Substitutions at the interface of a nanobody and a DUF1036 domain-containing protein

Target, a DUF1036 domain-containing protein from Succinivibrionaceae: MRQLIYGAVAALLMTSFMASAQATVRIDIKNDSTEDCSVALNARIDHTKWLTVGWYVYAAGEEAPIILDEVNDIRAVYLYHDCSLKVGENDETKRAWVKVNRKFSDTVPMDGQEGYEEVTFIRLQQSQYVIPSF

Starting nanobody: EVQLVESGGGLVQPGGSLRLSCAASGRTDRLRLYGWFRQAPGKGRELVASIVTSGDSTYYPDSVEGRFTISRDNAKRMVYLQMNSLRAEDTAVYYCAAARKLGFPGHYRYWGQGTQVTVSS

Computed backbone of the complex, before any changes:
């Protein structure tokens, strides 16, 4: 019983799996404050490499997603926002460097570089984040 | 709630130096960023230097890099702009400004009245 049809179907399924294996994380951010807020993200994109990227601007009341390609786990994403981020008692934190008042996307450490400032990021627990009203 | 007052402007020859000062008063504990801007006649305001309030991070556009230096003294609530190797195109009104946020675009909410710098041979 030589069914070449099974071989072709298996090859198509394998290519479909390989084509769909790209990791992507969607983060739904809502700005409930009365001010424009800028968001930076720090995310693991492979075993030892971290992406730090900013700035995503959220007008007062704006809700929009951020899509991170090459990220497969929301729990490997940390968030900073410049509307007085509050670190709660149960928040896990990470220090990372942001480019002050300019857009950036970094995959190498920027410690102490000109125009950079170290800030505290909080670890995301879920794919939604609300900048609180104050 | 924050007031900024500049001083130190004046007339200087090309190649000369000038130091601007900015005195901050009021509720300054929430400030995250100081900037110096300038505005030449008929032009928009342009950022020429910025410094964070909690560290040493600074920024300069190419037009002034290596010639201008921003600094601050948080205990005295002062911000400074040292201007060296001045050129005619540096002639402008210089403004001190402050923001409560680090992100882009910057939201400089507080502004001084400005101080005139004139570079003339």
């Amino acid at each position: 019983m030589r069914q070449l049809i099974y071989g072709a179907v298996a090859a198509l399924l394998m290519t479909s799996f390989m084509a769909s294996a790209q990791a992507t994380v969607r983060i739904d951010i809502k700005n409930d404050s009365t001010e424009d807020c800028s968001v930076a993200l720090n995310a693991r994109i492979d075993h030892t490499k971290w992406l730090t990227v900013g700035w995503y601007v959220y007008a007062a009341g704006e809700e929009a997603p951020i899509i991170l390609d090459e990220v497969n786990d929301i729990r490997a994403v940390y968030l900073y926002h410049d509307c007085s981020l509050k670190v709660g008692e149960n928040d896990e934190t990470k220090r990372a460097w942001v480019k002050v008042n300019r857009k950036f996307s970094d995959t190498v450490p920027m410690d102490g570089q000109e125009g950079y400032e170290e800030v505290t990021f909080i670890r995301l627990q879920q794919s939604q984040y609300v900048i609180p009203s104050f | 709630e924050v007031q900024l007052v500049e001083s130190g402007g004046g007339l200087v020859q090309p190649g000369g130096s000038l130091r601007l000062s900015c005195a901050a008063s009021g509720r300054t504990d929430r400030l995250r960023l100081y900037g110096w801007f300038r505005q030449a006649p008929g032009k928009g305001r342009e950022l020429v230097a910025s410094i964070v309030t909690s560290g040493d991070s600074t920024y300069y556009p190419d037009s002034v890099e290596g010639r201008f230096t921003i600094s601050r003294d948080n205990a005295k609530r002062m911000v400074y702009l040292q201007m060296n190797s001045l050129r005619a195109e540096d002639t402008a009104v210089y403004y001190c400004a402050a923001a409560r946020k680090l992100g882009f675009p910057g939201h400089y909410r507080y502004w001084g009245q400005g101080t005139q710098v004139t570079v003339s041979s």

The site centred on the target loop from Val100 to Lys103. The binder's CDR3 lay against this loop and reached the target's acidic Glu35, Asp36 and Asp82, as well as Trp55 and Val57. CDR2 faced the target's Glu114 to Glu117 stretch. Residues are numbered sequentially along each chain, without an antibody scheme.

All structures and outcomes came from computational prediction, and none was measured. Each step compared one substitution with the baseline, the best design up to that point.

The first step, K101P in CDR3, was predicted to bind far worse. Binder Lys101 had formed a salt bridge with target Glu35, hydrogen-bonded to the Asp36 backbone and rested against Asp82. The proline variant could not be placed reliably on the target, plausibly because proline both removes the charge and constrains the loop.

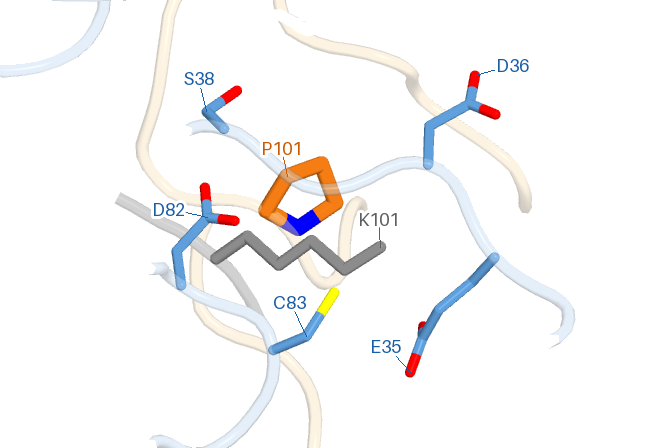
K101P near target Glu35, Asp36 and Asp82, with the old side chain in gray, the new one in orange and target residues in blue. Dashes in these pictures mark polar contacts in a single prediction; a bond that most other predictions lack is treated as absent in the text.

G103T was also predicted to bind far worse. The backbone of binder Gly103 had hydrogen-bonded to target Asp82, and with threonine no dependable binding arrangement emerged. The loop may need the close approach or backbone angles that glycine allows.

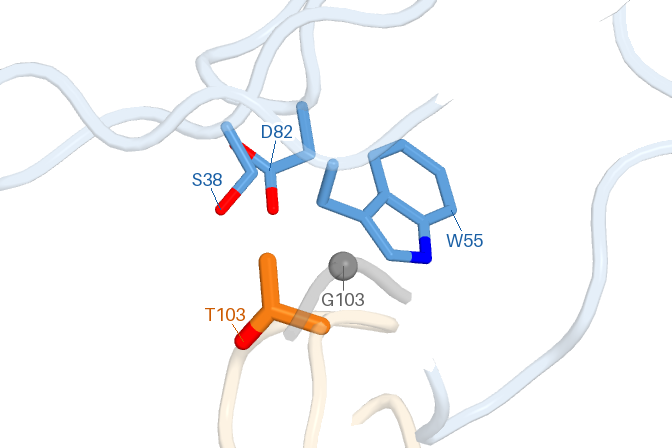
G103T beside target Ser38, Trp55 and Asp82.

In CDR2, V52N gave a design predicted to bind worse. Binder Val52 had lain against target Val100 and Glu117. Asparagine hydrogen-bonded to Glu117 but lost Val100, while binder Arg32 gained a salt bridge to Glu117. The new polar contacts apparently did not repay the loss of nonpolar surface.

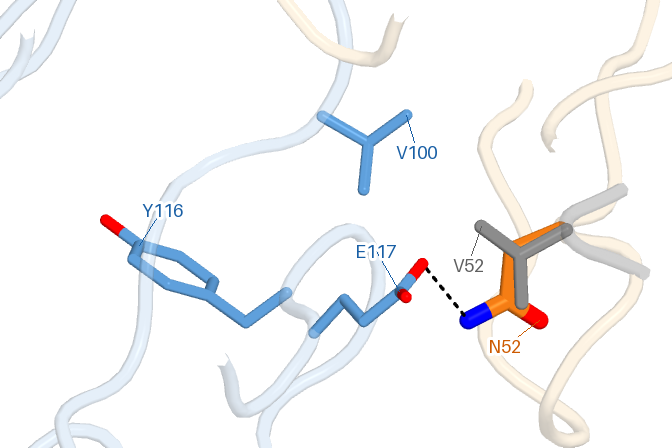
V52N with target Val100, Tyr116 and Glu117.

With G55E, predicted binding was far worse. Binder Gly55 had only grazed target Glu117, whereas glutamate put a negative charge close to both Glu117 and Glu118. Repulsion was the likely cause.

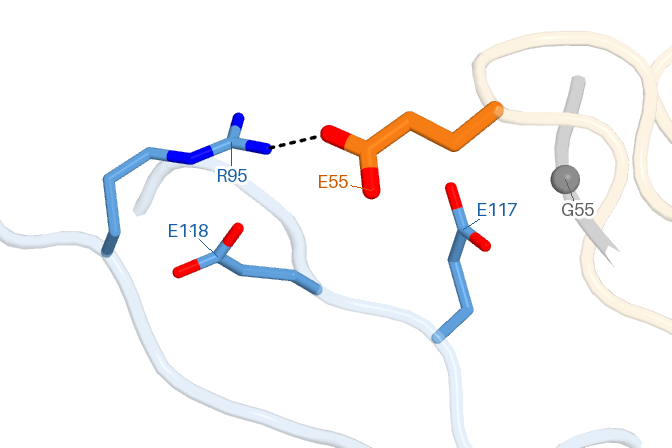
G55E near target Arg95, Glu117 and Glu118.

The CDR1 substitution L33I was predicted to bind about as well as the baseline and was not kept. Leucine had touched target Val100 and Asn101, and isoleucine retained only Val100. In CDR3, Leu102 and Gly103 gained backbone hydrogen bonds to target Asn101, while Gly106 lost its own and Pro105 left target Val57. These shifts may have cancelled out.

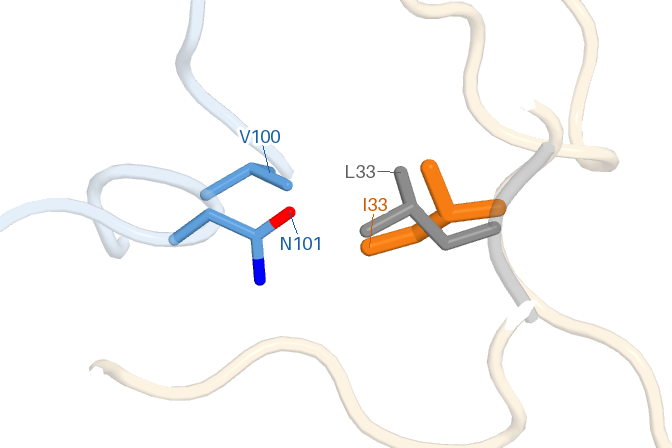
L33I beside target Val100 and Asn101.

The G106R variant was predicted to bind far worse. Arginine preserved the glycine's backbone hydrogen bond to target Asn101, leaned on that residue and added a salt bridge to target Asp82. These contacts did not explain the outcome, although a large side chain might strain CDR3.

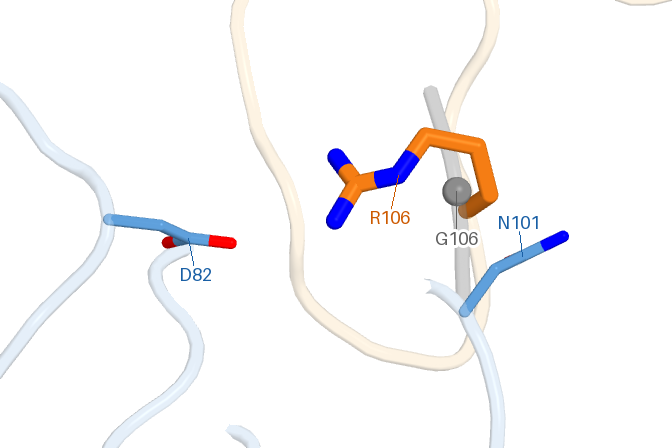
G106R with target Asp82 and Asn101.

K101Q led to worse predicted binding. Like lysine, glutamine contacted target Asp82 and the Asp36 backbone, and it added a hydrogen bond to Asp82. However, the Glu35 salt bridge disappeared, as did the backbone bond between binder Thr58 and target Gly115. Together with the proline result, this suggested that the positive charge mattered.

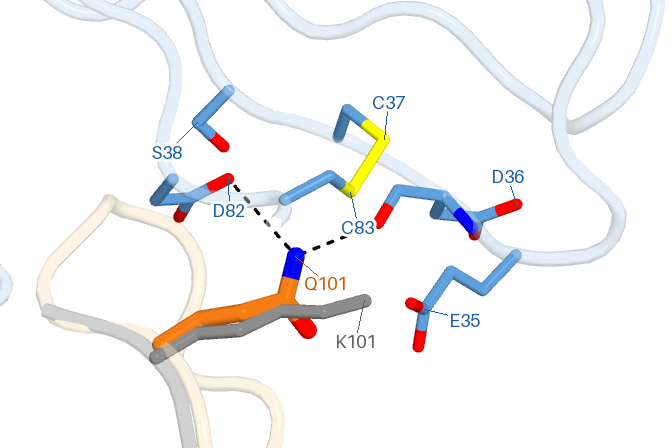
K101Q among target Glu35, Asp36 and Asp82.

At the neighbouring position, R100G was predicted to bind worse. Binder Arg100 had also formed a salt bridge with target Glu35, and glycine made no lasting contact. This acidic edge of the site seemed to reward basic partners.

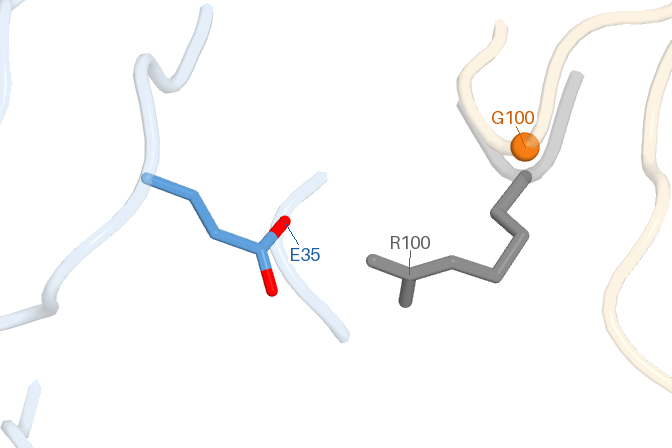
R100G near target Glu35.

G106F made predicted binding far worse. Phenylalanine lay against target Asn101, but the glycine's backbone hydrogen bond to it was gone, and binder Val52 lost contact with target Val100. Since arginine had fared similarly, bulk or reduced backbone freedom was probably the shared problem.

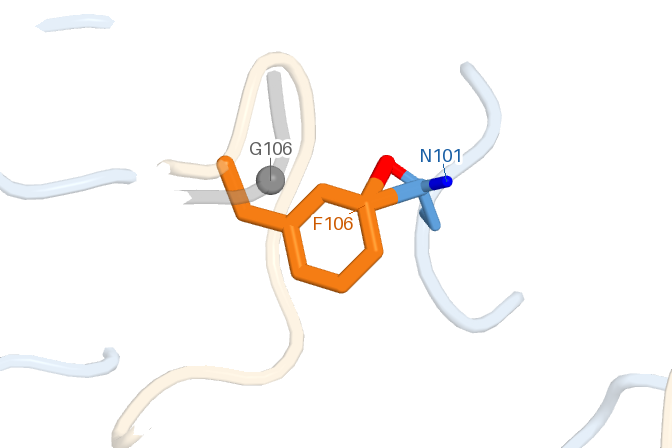
G106F beside target Asn101.

The design carrying R100Y was predicted to bind worse. Tyrosine gave up the salt bridge to target Glu35 and found no stable contact in its place. Both a large and a minimal neutral residue had now fallen short, pointing to charge as the useful feature of binder Arg100.

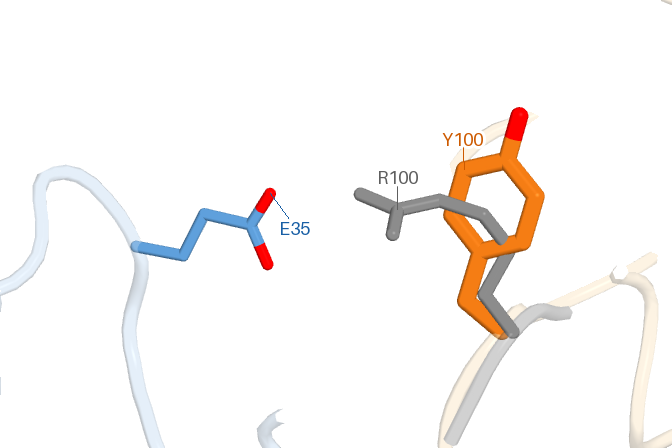
R100Y with target Glu35.

G55S was predicted to bind better and became the baseline. Where glycine had scarcely reached target Glu117, serine hydrogen-bonded to it. Binder Tyr59 also settled against target Gly115 and the binder's Tyr60 backbone bonded to Glu114, although binder Leu102 lost contact with target Val100. A small hydroxyl donor appeared well suited to the carboxylate facing this position.

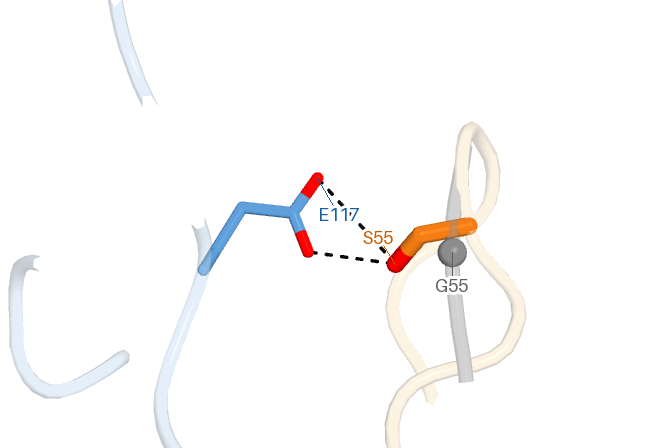
G55S beside target Glu117.

On the new baseline, Y59W left predicted binding essentially unchanged and was not adopted. Tryptophan kept the tyrosine's contacts with target Arg102 and Gly115 and extended to Glu114. Either aromatic ring seemed sufficient to cover this surface.

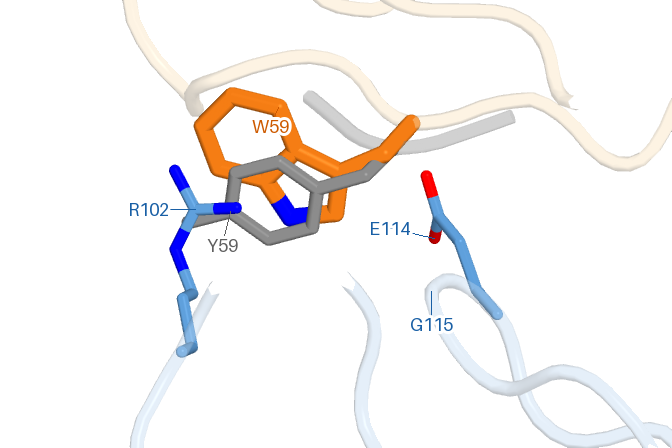
Y59W with target Arg102, Glu114 and Gly115.

S55R was predicted to bind worse. Arginine replaced the serine's hydrogen bond to target Glu117 with a salt bridge and lay against target Trp97. Elsewhere, binder Arg32 paired with Glu117 and binder Leu102 regained target Val100, while binder Tyr59 lost target Gly115. The contacts alone did not account for the decline, but confining a long, flexible side chain may have cost more than it returned.

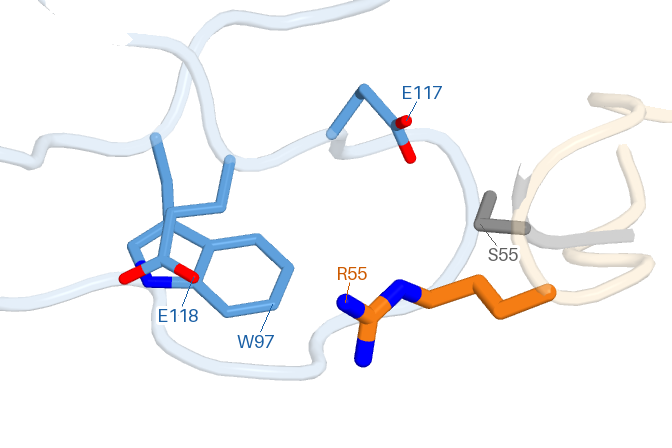
S55R near target Trp97, Glu117 and Glu118.

In CDR3, Y108M yielded worse predicted binding. Binder Tyr108 had only brushed target Asn101, and methionine made no persistent contact. So small a difference offered little explanation, though the ring may have helped support the loop.

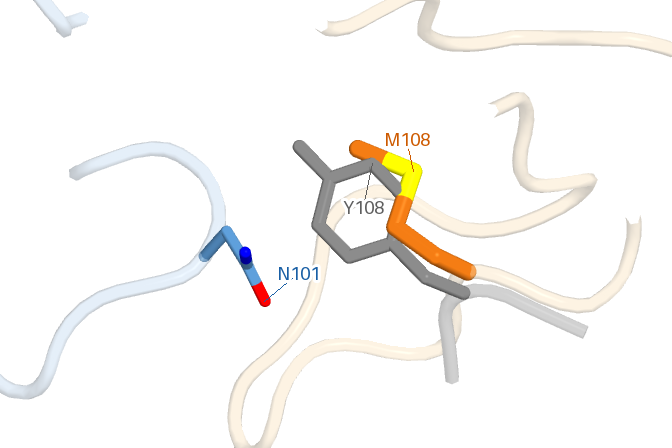
Y108M near target Asn101.

The S57N variant was predicted to bind better and was carried forward with G55S. In the baseline, binder Ser57 had hydrogen-bonded to target Glu117. Asparagine kept that bond and also reached the backbone of target Tyr116. Its longer amide side chain probably allowed it to engage both partners at once.

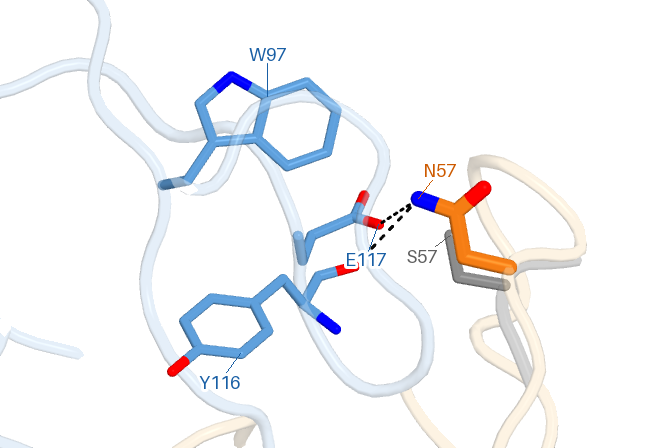
S57N with target Trp97, Tyr116 and Glu117.

Adding S50L gave better predicted binding, and this design became the baseline. Binder Ser50 had made no regular contact, whereas leucine fitted against target Val100 and Asn101. The binder's Tyr108 and Leu102 backbone gained hydrogen bonds to Asn101, while binder Val52 lost Val100 and binder His107 lost a bond to target Ser38. Leucine likely filled space beside the target loop that serine had left open.

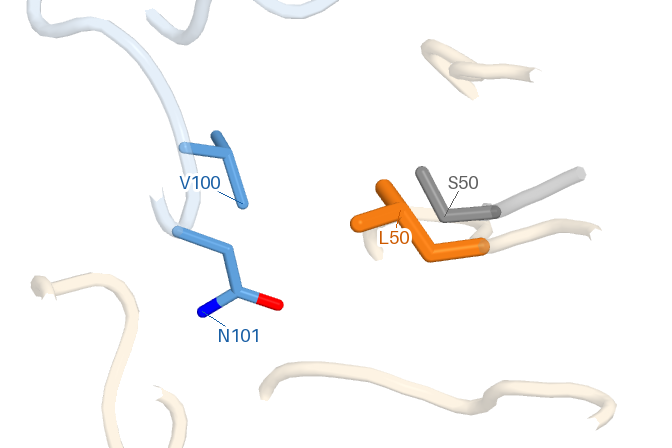
S50L beside target Val100 and Asn101.

At the same position, L50T was predicted to bind far worse. Threonine lost the leucine's contacts with target Val100 and Asn101, and binder Leu102, Gly103 and Tyr108 lost hydrogen bonds to Asn101. Binder Val52 and Leu102 returned to Val100, evidently without compensating. Like serine, threonine seemed too short and polar for this space.

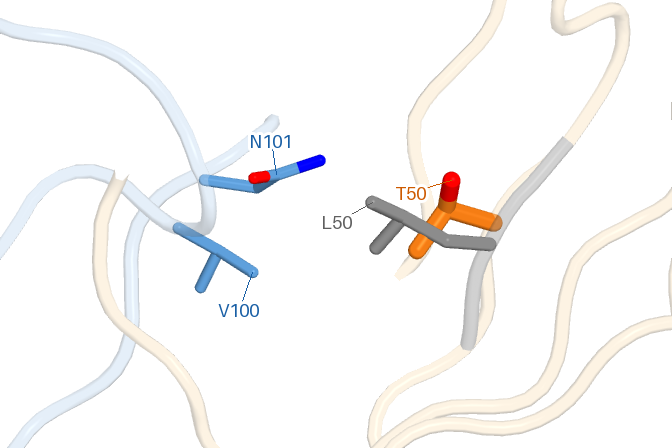
L50T with target Val100 and Asn101.

With L33R, the nanobody was predicted to bind far worse. Arginine touched target Asn101 as well as Val100, the leucine's partner. Binder Val52 and Leu102 regained Val100, and the binder's Gly106 backbone bonded to Asn101. However, binder Leu50 lost contact with Asn101, Leu102 lost a hydrogen bond to it, and binder Asn57 lost its bond to target Glu117. The long, charged side chain may have disturbed the fit around the target loop, which isoleucine had been able to accommodate.

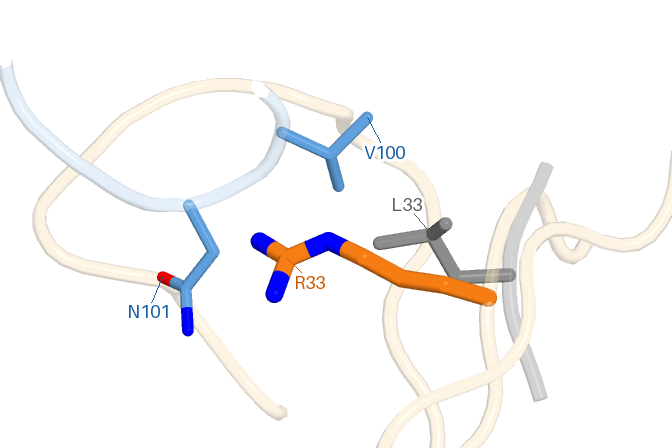
L33R near target Val100 and Asn101.

The best design overall was S50L/G55S/S57N. It had a confidently modelled interface and was predicted to bind far better than the starting nanobody.

Final nanobody: EVQLVESGGGLVQPGGSLRLSCAASGRTDRLRLYGWFRQAPGKGRELVALIVTSSDNTYYPDSVEGRFTISRDNAKRMVYLQMNSLRAEDTAVYYCAAARKLGFPGHYRYWGQGTQVTVSS

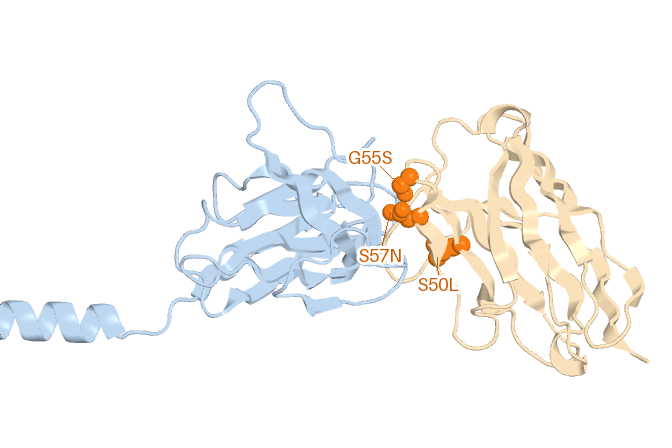
The final complex, with the target in pale blue, the binder in pale orange and the S50L/G55S/S57N side chains as orange spheres.

Taken together, the predictions favored a binder that surrounded target Val100 and Asn101 with aliphatic side chains, namely leucine at binder position 50 and leucine or isoleucine at 33. Hydrogen bonds to Asn101 came from binder Tyr108 and the backbone of Leu102 and Gly103. Binder Phe104, which was never varied, covered target Trp55 and Asn101 to Lys103. Around target Glu117, the predictions favored compact, neutral hydrogen-bond donors, Ser55 and Asn57, along with valine at binder position 52, and either tyrosine or tryptophan served at 59. Near target Glu35 they favored the positive charges of binder Lys101 and Arg100, although only Lys101 retained its salt bridge in the final model.

The changes to avoid, by the same predictions, were larger residues in place of binder Gly103 or Gly106, proline or loss of charge at 101, a neutral residue at 100, and methionine at 108. Glutamate or arginine at 55, arginine at 33 and small polar residues at 50 or 52 were also disfavored. An added salt bridge did not by itself improve predicted binding, and the gains came from uncharged side chains whose size and polarity appeared to match the surface facing them.